Researcher: How does a binder grip a helical surface where aromatic and aliphatic side chains lie among long, charged ones? The target is a bacterial four helix bundle protein, and the starting design is a 90-residue minibinder.

Target: MKTFRDLKVWQKAHQLVIGVYKITKKFPSEERFGLTSQIRRSAASIPTNIVEGFKRRSNKEFAYFLNIADSSLEETKYHLILALDLGNINQKEYDELDEICSEIGRMLCGLQAKLKANTVSST

Starting design: DDDFDEELDELLERFARTVRRYDRAFRRSGNPALIEEFEDVQFEFLVALADLLANHHHHHHHDDEEELERLKFLFNRLVRIVERLEEDAQ

Computed backbone of the complex, before any changes:
Amino acid sequence: MKTFRDLKVWQKAHQLVIGVYKITKKFPSEERFGLTSQIRRSAASIPTNIVEGFKRRSNKEFAYFLNIADSSLEETKYHLILALDLGNINQKEYDELDEICSEIGRMLCGLQAKLKANTVSST
Amino acid sequence: DDDFDEELDELLERFARTVRRYDRAFRRSGNPALIEEFEDVQFEFLVALADLLANHHHHHHHDDEEELERLKFLFNRLVRIVERLEEDAQ
């Protein structure tokens, strides 16, 4: 039986959220309710929208939630750039998390393309 | 088994919806203590979930049930914190 836990994109998104929490633990207290919360929330939105979309009855609705997940991914990538530029993370930490983000982006793109192919022929 | 997987999936669906409730409440409430508590408990939940998924195929069903009950406990705490944030935002 298929569950969203079987989706590699969900597994990678879950890994990303844990990684974001780990690196943001060392962020300065001034960022606790700014950048720290912003990046944690944008990262957590990725897997939560995958879960929400997977429950939907139509490929169109699933694709809608995957679009939201993709937007949240882009926000997370931006916050990682900002964290690097502000010196809150080093280049190694940035590269590791950005690669995970890139993998998720490729998986979202592939999944969305698959869902589009399955629905386009009906129009 | 099927019951365990079904309960876990239902819990994670509820967790996803609760995270969305948190995001909305966060935008309306500025209560720093509740925000900090939610994020700390959420992290504990996510780590516990990762541990469960990594160990699932190597453990007795009894150990899986204890880990699932731990996730349910953490989830119930998350719901209560979100409810407090929603009340604060009024």
């Amino acid at each position: 039986m298929k569950t969203f836990r079987d989706l590699k994109v969900w597994q990678k998104a879950h890994q990303l959220v844990i990684g974001v929490y780990k690196i943001t633990k060392k962020f300065p207290s001034e960022e606790r309710f700014g950048l720290t919360s912003q990046i944690r929330r944008s990262a957590a939105s990725i897997p939560t929208n995958i879960v929400e979309g997977f429950k939907r009855r139509s490929n169109k609705e699933f694709a809608y939630f995957l679009n939201i997940a993709d937007s949240s991914l882009e926000e997370t990538k931006y916050h990682l750039i900002l964290a690097l530029d502000l010196g809150n993370i080093n280049q190694k930490e940035y590269d590791e998390l950005d690669e995970i983000c890139s993998e998720i982006g490729r998986m979202l793109c592939g999944l969305q393309a698959k869902l589009k192919a399955n629905t386009v022929s009906s129009t | 088994d099927d019951d365990f997987d079904e309960e876990l999936d239902e819990l994670l669906e509820r967790f996803a919806r609760t995270v969305r409730r948190y995001d909305r409440a966060f935008r309306r409430s500025g209560n720093p203590a509740l925000i900090e508590e939610f994020e700390d408990v959420q992290f504990e939940f996510l780590v516990a979930l990762a541990d469960l998924l990594a160990n699932h195929h190597h453990h007795h069903h009894h150990d899986d049930e204890e880990e699932l009950e731990r996730l349910k406990f953490l989830f119930n705490r998350l719901v209560r914190i979100v409810e407090r944030l929603e009340e604060d935002a009024q």

Modeller: It has to cover nonpolar surface while accommodating the charges nearby. All structures and binding effects here come from computation, with nothing measured. Each mutant is compared with the template, the best design so far.

Researcher: Take T18V/Q42V. Binder Thr18 has no steady target contact, while Gln42 hydrogen-bonds to target Tyr21.

Modeller: Predicted affinity decreases. Val18 also stays off the target, and Val42 rests against Tyr21 without the hydrogen bond. Valine may offer too little surface in exchange, though either mutation could be responsible.

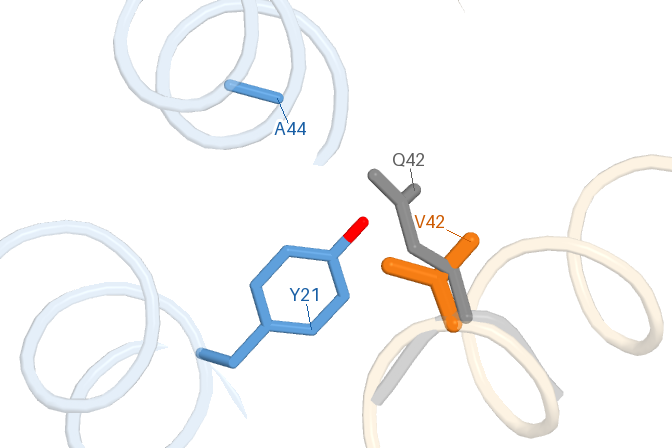
Q42V beside target Tyr21 and Ala44, with the old side chain gray, the new one orange and target residues blue. Only one of the repeated predictions is pictured each time, with dashes for its possible hydrogen bonds; some don't hold up in repeat predictions, and the text doesn't count them.

Researcher: What about L71A? Leu71, in the binder's third helix, makes no lasting contact with the target.

Modeller: It is predicted to be very damaging. Ala71 makes none either, and binder Leu49 loses target Trp10. Perhaps the leucine supports the binder's fold; the contacts alone do not settle it.

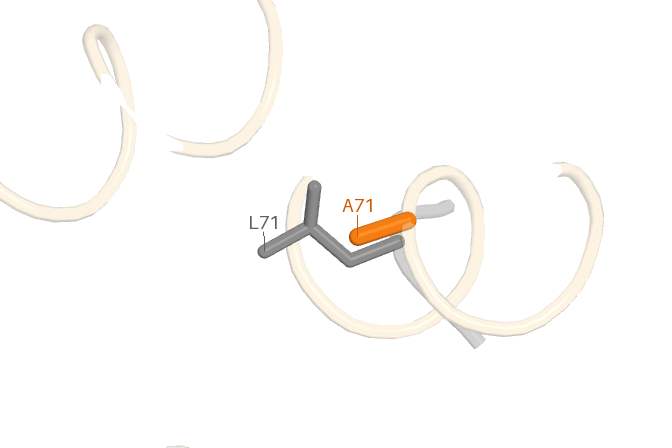
L71A, with no target residue close enough to draw.

Researcher: In F43A/L46V, binder Phe43 starts against target Tyr21, Lys22 and Lys25. Leu46 touches His14 and Val17, with a backbone hydrogen bond to His14.

Modeller: The pair is expected to reduce affinity sharply. Val46 keeps those contacts and adds Ile18, but Ala43 reaches only Tyr21. Losing the ring that lies along the lysines is a plausible cause.

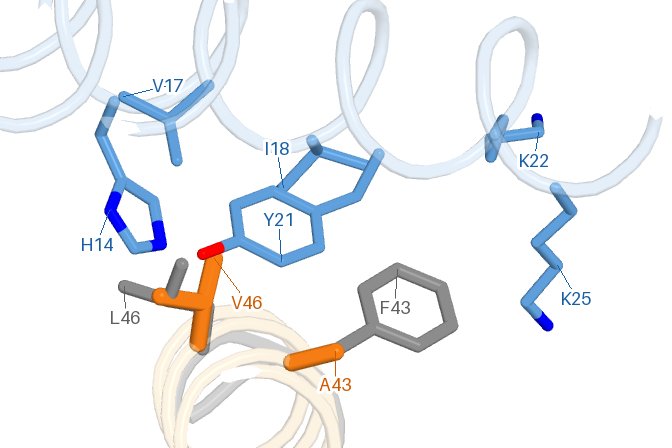
F43A/L46V with target His14, Val17, Ile18, Tyr21, Lys22 and Lys25.

Researcher: And D9G/E39Y? Binder Asp9 hydrogen-bonds to target Thr3, touches Phe4 and forms a salt bridge with Arg5. Binder Glu39 bridges Arg32 and Arg40, lies against Tyr21 and Ser37, and hydrogen-bonds to that serine.

Modeller: Predicted affinity falls steeply. The binder cannot be placed reliably, so the new contacts are unknown. Removing acids that face arginines at both ends of the site may be too much.

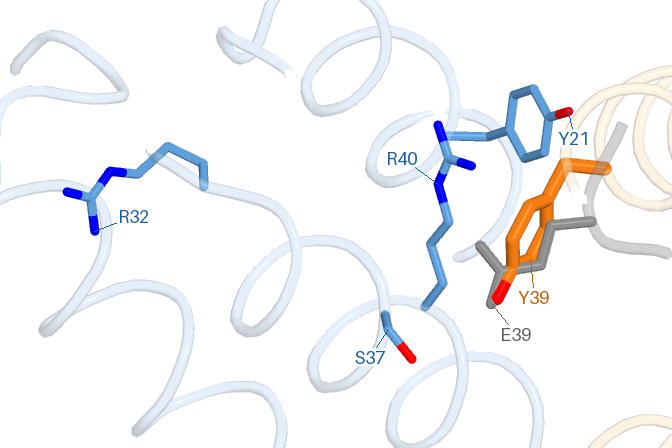
E39Y with target Tyr21, Arg32, Ser37 and Arg40.

Researcher: How does E39V fare alone, replacing that same arginine-bridging glutamate?

Modeller: It is expected to hurt badly. Val39 merely touches target Arg40, with no salt bridge or hydrogen bond. Binder Glu36 pairs with Arg32 instead, apparently without making up the loss.

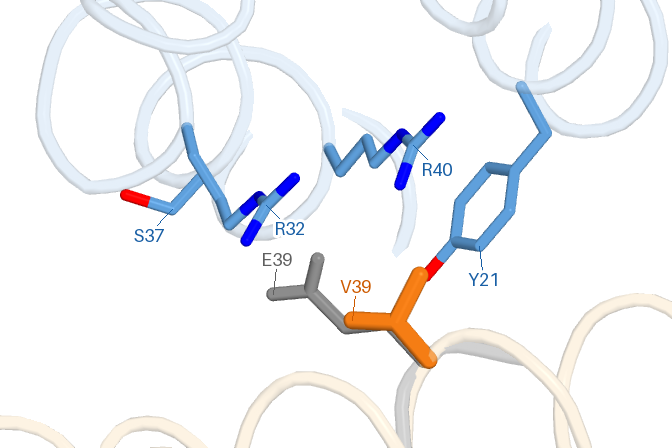
E39V with target Tyr21, Arg32, Ser37 and Arg40.

Researcher: E39D puts a shorter acid where binder Glu39 spans target Arg32 and Arg40. What follows?

Modeller: A large decrease in predicted affinity. Asp39 still bridges Arg40 but misses Arg32, Tyr21 and Ser37. This suggests that the position needs glutamate's reach as well as its charge.

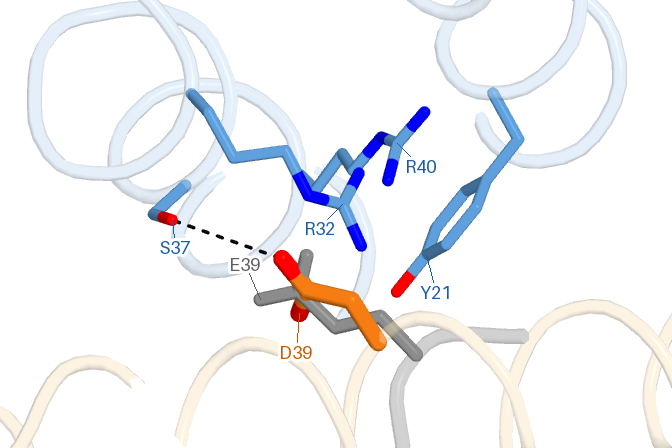
E39D with target Tyr21, Arg32, Ser37 and Arg40.

Researcher: Consider P32F/E36W. Binder Pro32 touches Phe33 in a target loop, and binder Glu36 touches target Arg32.

Modeller: Together they are predicted to be highly damaging. Binder Phe32 stays on Phe33, and Trp36 spreads over Arg32, Phe33 and Thr36. However, binder Glu39 loses Tyr21 and its bridge to Arg32, so the added bulk may disturb that network.

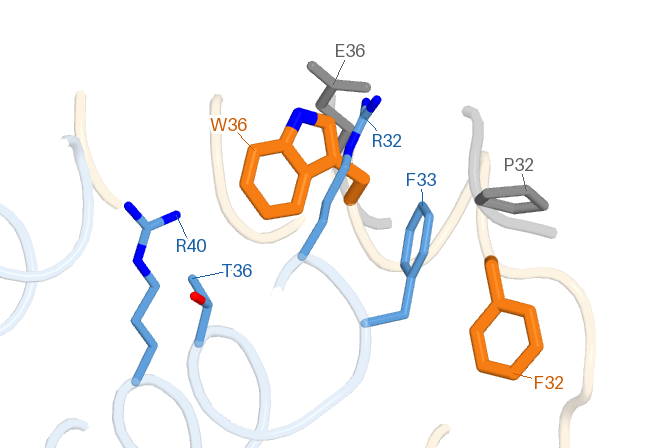
P32F/E36W with target Arg32, Phe33, Thr36 and Arg40.

Researcher: What of D9H/R20H? Binder Asp9 engages target Thr3, Phe4 and Arg5, while binder Arg20 forms a salt bridge with Glu52.

Modeller: This is expected to reduce affinity. His9 retains only Phe4, His20 hydrogen-bonds to Glu52, and binder Glu13 loses its bridge to Lys55. Weaker charge pairing could explain it, but this mutant cannot apportion the cost.

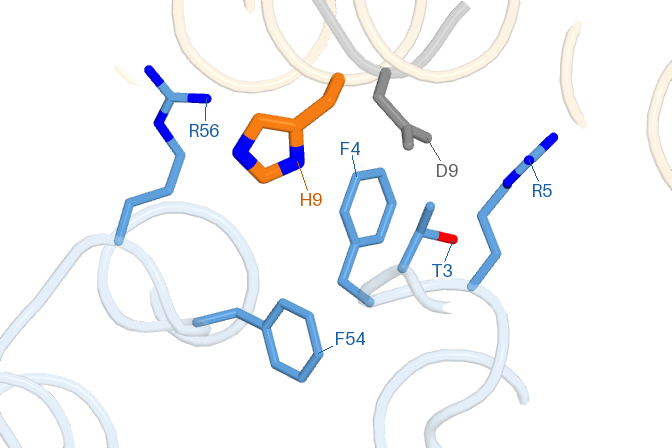
D9H with target Thr3, Phe4, Arg5, Phe54 and Arg56.

Researcher: Then take D9H by itself, at the aspartate bonded to target Thr3 and Arg5.

Modeller: Predicted affinity decreases here too. His9 lies against target Phe4 and Phe54, but both polar links disappear. Aromatic contact seems a poor substitute for a carboxylate here.

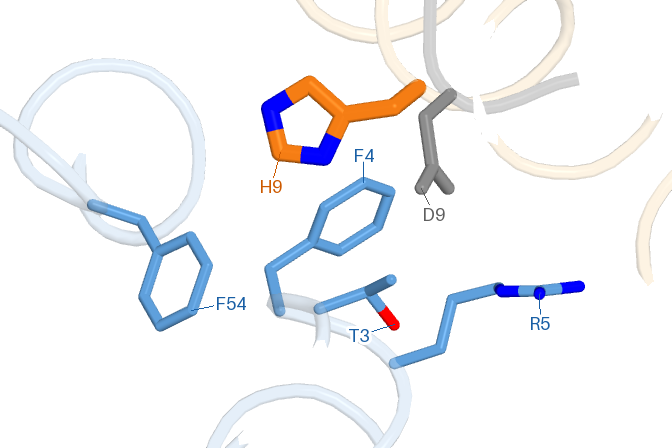
D9H with target Thr3, Phe4, Arg5 and Phe54.

Researcher: In F43L/L46I, binder Phe43 covers target Tyr21, Lys22 and Lys25 beforehand, and Leu46 meets His14 and Val17.

Modeller: The combination is expected to hurt considerably. Leu43 touches only Tyr21, while Ile46 gains Ile18 but loses the backbone bond to His14. Being hydrophobic seems insufficient without the right shape.

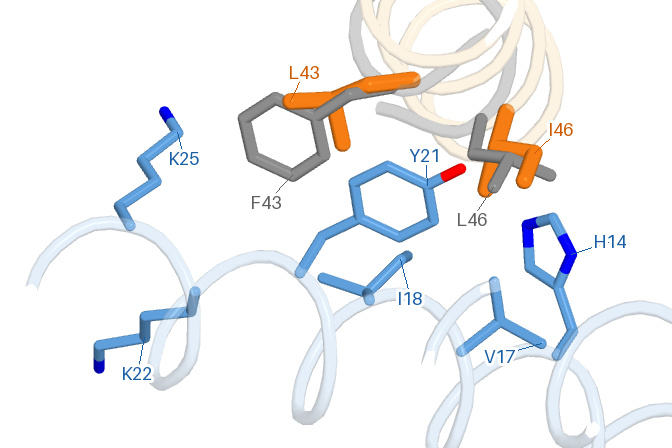
F43L/L46I with target His14, Val17, Ile18, Tyr21, Lys22 and Lys25.

Researcher: E13D/F43L changes that phenylalanine along with binder Glu13, which forms a salt bridge with target Lys55.

Modeller: Predicted affinity drops sharply. Asp13 touches Lys55 without the bridge, and Leu43 again misses Lys22 and Lys25. That recurring loss points to Phe43, although it is never mutated alone.

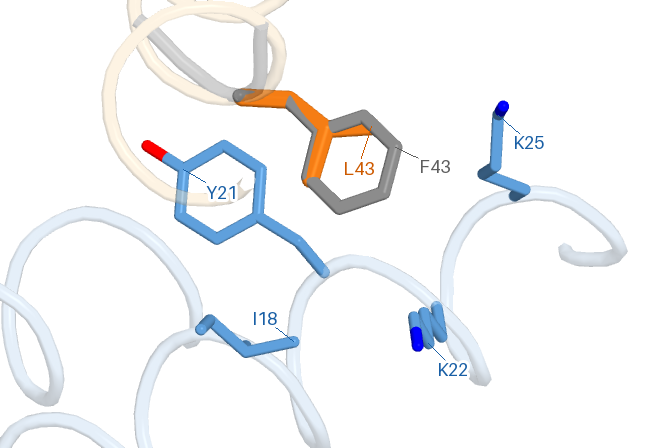
F43L with target Ile18, Tyr21, Lys22 and Lys25.

Researcher: How about L8R/L12K? Both binder leucines lie against target Arg5, and Leu12 also meets Phe4.

Modeller: It is predicted to be severely damaging. Arg8 has no steady partner, Lys12 shifts to target Trp10, and binder Asp9 loses its bonds to Thr3 and Arg5. Positive charges probably sit badly where leucines covered an arginine's stem and an aromatic ring.

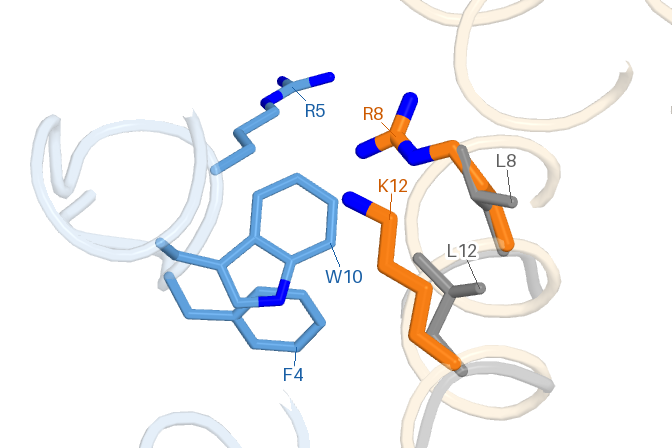
L8R/L12K with target Phe4, Arg5 and Trp10.

Researcher: Binder Leu53 rests on target Trp10. What does L53F do?

Modeller: It is expected to reduce affinity greatly. Phe53 contacts target Arg5 and Gln11 instead of Trp10. The rigid ring may not fit where the leucine sits.

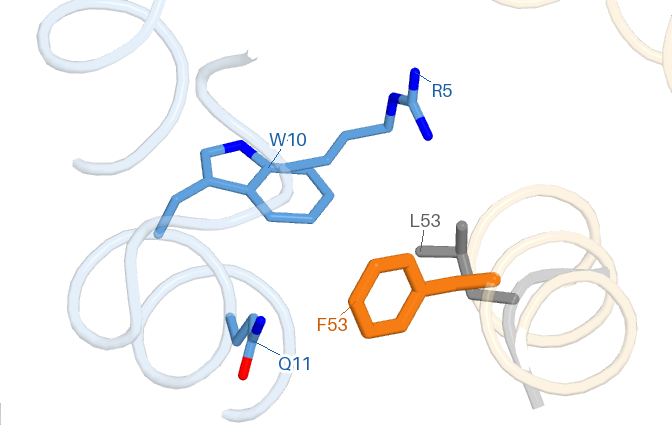
L53F with target Arg5, Trp10 and Gln11.

Researcher: Take E39W/Q42E, at the binder glutamate bridging target Arg32 and Arg40 and the glutamine bonded to Tyr21.

Modeller: Predicted affinity is far lower. Glu42 keeps the hydrogen bond, and Trp39 touches Tyr21, Arg32, Thr36, Ser37 and Arg40. Such broad coverage apparently cannot replace the salt bridges, though the new charge at 42 may contribute.

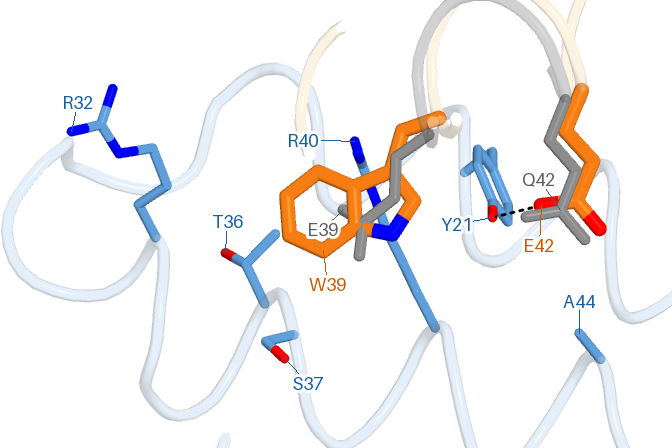
E39W/Q42E with target Tyr21, Arg32, Thr36, Ser37, Arg40 and Ala44.

Researcher: And L8F/Q42S? Binder Leu8 leans on target Arg5, and Gln42 has its bond to Tyr21.

Modeller: The pair is expected to hurt substantially. Phe8 remains on Arg5, but Ser42 only grazes Tyr21, and binder Leu46 loses its backbone bond to His14. A small residue at 42 may leave this patch underfilled.

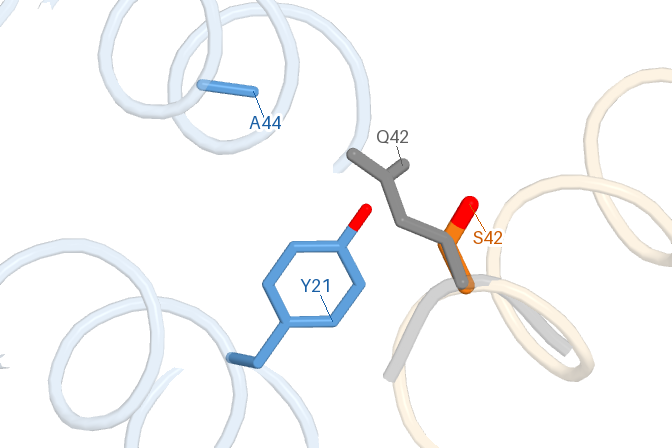
Q42S with target Tyr21 and Ala44.

Researcher: What about R20L/Q42Y? Binder Arg20 pairs with target Glu52, and Gln42 hydrogen-bonds to Tyr21.

Modeller: This is expected to enhance affinity, and it becomes the template. Leu20 lies against target Thr48 and Glu52, while Tyr42 fits against Val17, Tyr21 and Ala44. Wider nonpolar contact seems to outweigh the lost polar links, including binder Glu39's bond to Ser37. Neither mutation can be credited alone.

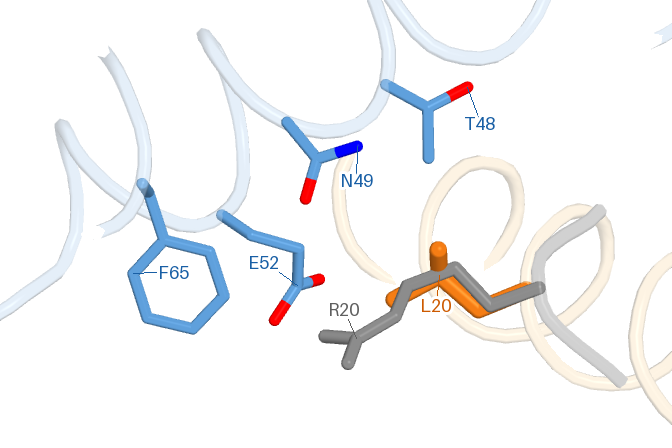
R20L with target Thr48, Asn49, Glu52 and Phe65.

Researcher: On that template, consider P32H, where the binder's proline touches target Phe33.

Modeller: It is predicted to be advantageous and is carried forward too. His32 touches the same Phe33, so the contacts do not explain the gain. Ring-to-ring packing or a change in the local backbone might.

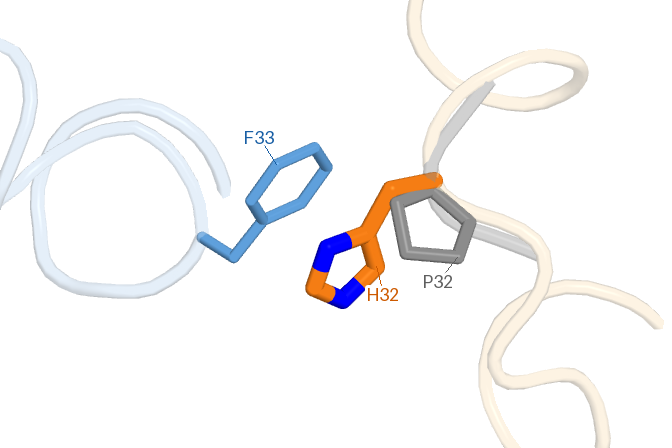
P32H with target Phe33.

Researcher: And F26H/H32M? Binder Phe26 lies on target Ser37 and Arg41, and His32 on Phe33.

Modeller: Predicted affinity decreases. His26 hydrogen-bonds to Ser37 and still touches Arg41, while Met32 stays on Phe33. The smaller, more polar ring at 26 or the missing ring at 32 could be the cause.

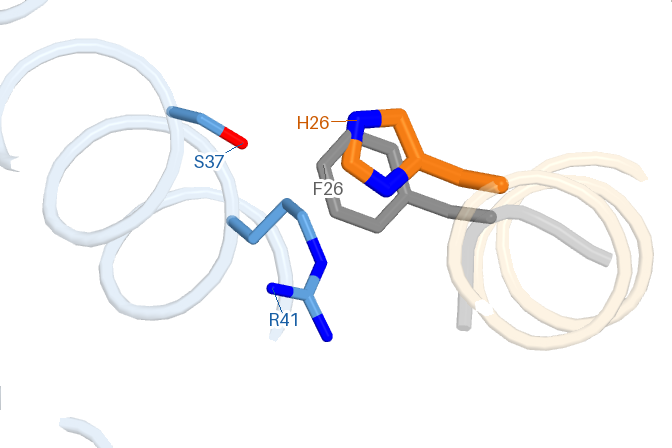
F26H with target Ser37 and Arg41.

Researcher: In F38Y/L53M, binder Phe38 has no stable target contact, and Leu53 rests on target Trp10.

Modeller: The pair is predicted to be tolerated, with essentially no change, so the template stays. Tyr38 remains off the target and Met53 keeps Trp10. Flexible methionine may adapt where phenylalanine does not.

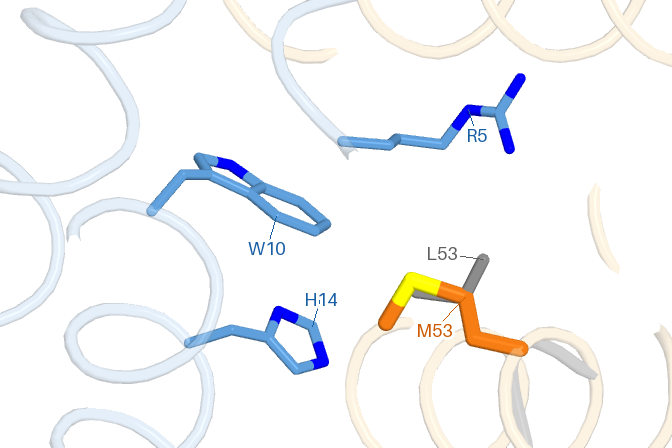
L53M with target Arg5, Trp10 and His14.

Researcher: Which design comes out best overall?

Modeller: The one carrying R20L/P32H/Q42Y, with a confidently predicted interface and higher predicted affinity than the start.

Final design: DDDFDEELDELLERFARTVLRYDRAFRRSGNHALIEEFEDVYFEFLVALADLLANHHHHHHHDDEEELERLKFLFNRLVRIVERLEEDAQ

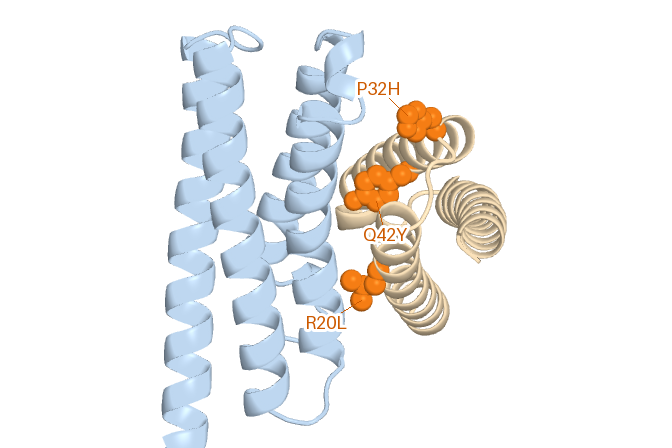
The final complex, with the target pale blue, the binder pale orange and side chains that differ from the start as orange spheres.

Researcher: So what does this target want from a binder?

Modeller: The predictions favor acids facing its arginines: binder Glu39, long enough to reach both Arg32 and Arg40, and Asp9 beside Thr3 and Arg5. They also favor broad packing around target Tyr21, from binder Tyr42 and Phe43, with Leu46 against His14 and Val17. Tyr42 is supported only together with Leu20, near target Thr48 and Glu52.

Toward the ends of the site, they favor binder Leu8 and Leu12 on target Arg5, leucine or perhaps methionine at 53 on Trp10, and His32 on Phe33. Binder Leu71 is worth keeping although it lies off the interface. Avoid shortening or neutralizing Glu39, shrinking the side chains at 42 and 43, putting positive charges at 8 and 12, or adding bulky rings at 53 or at 32 and 36 together.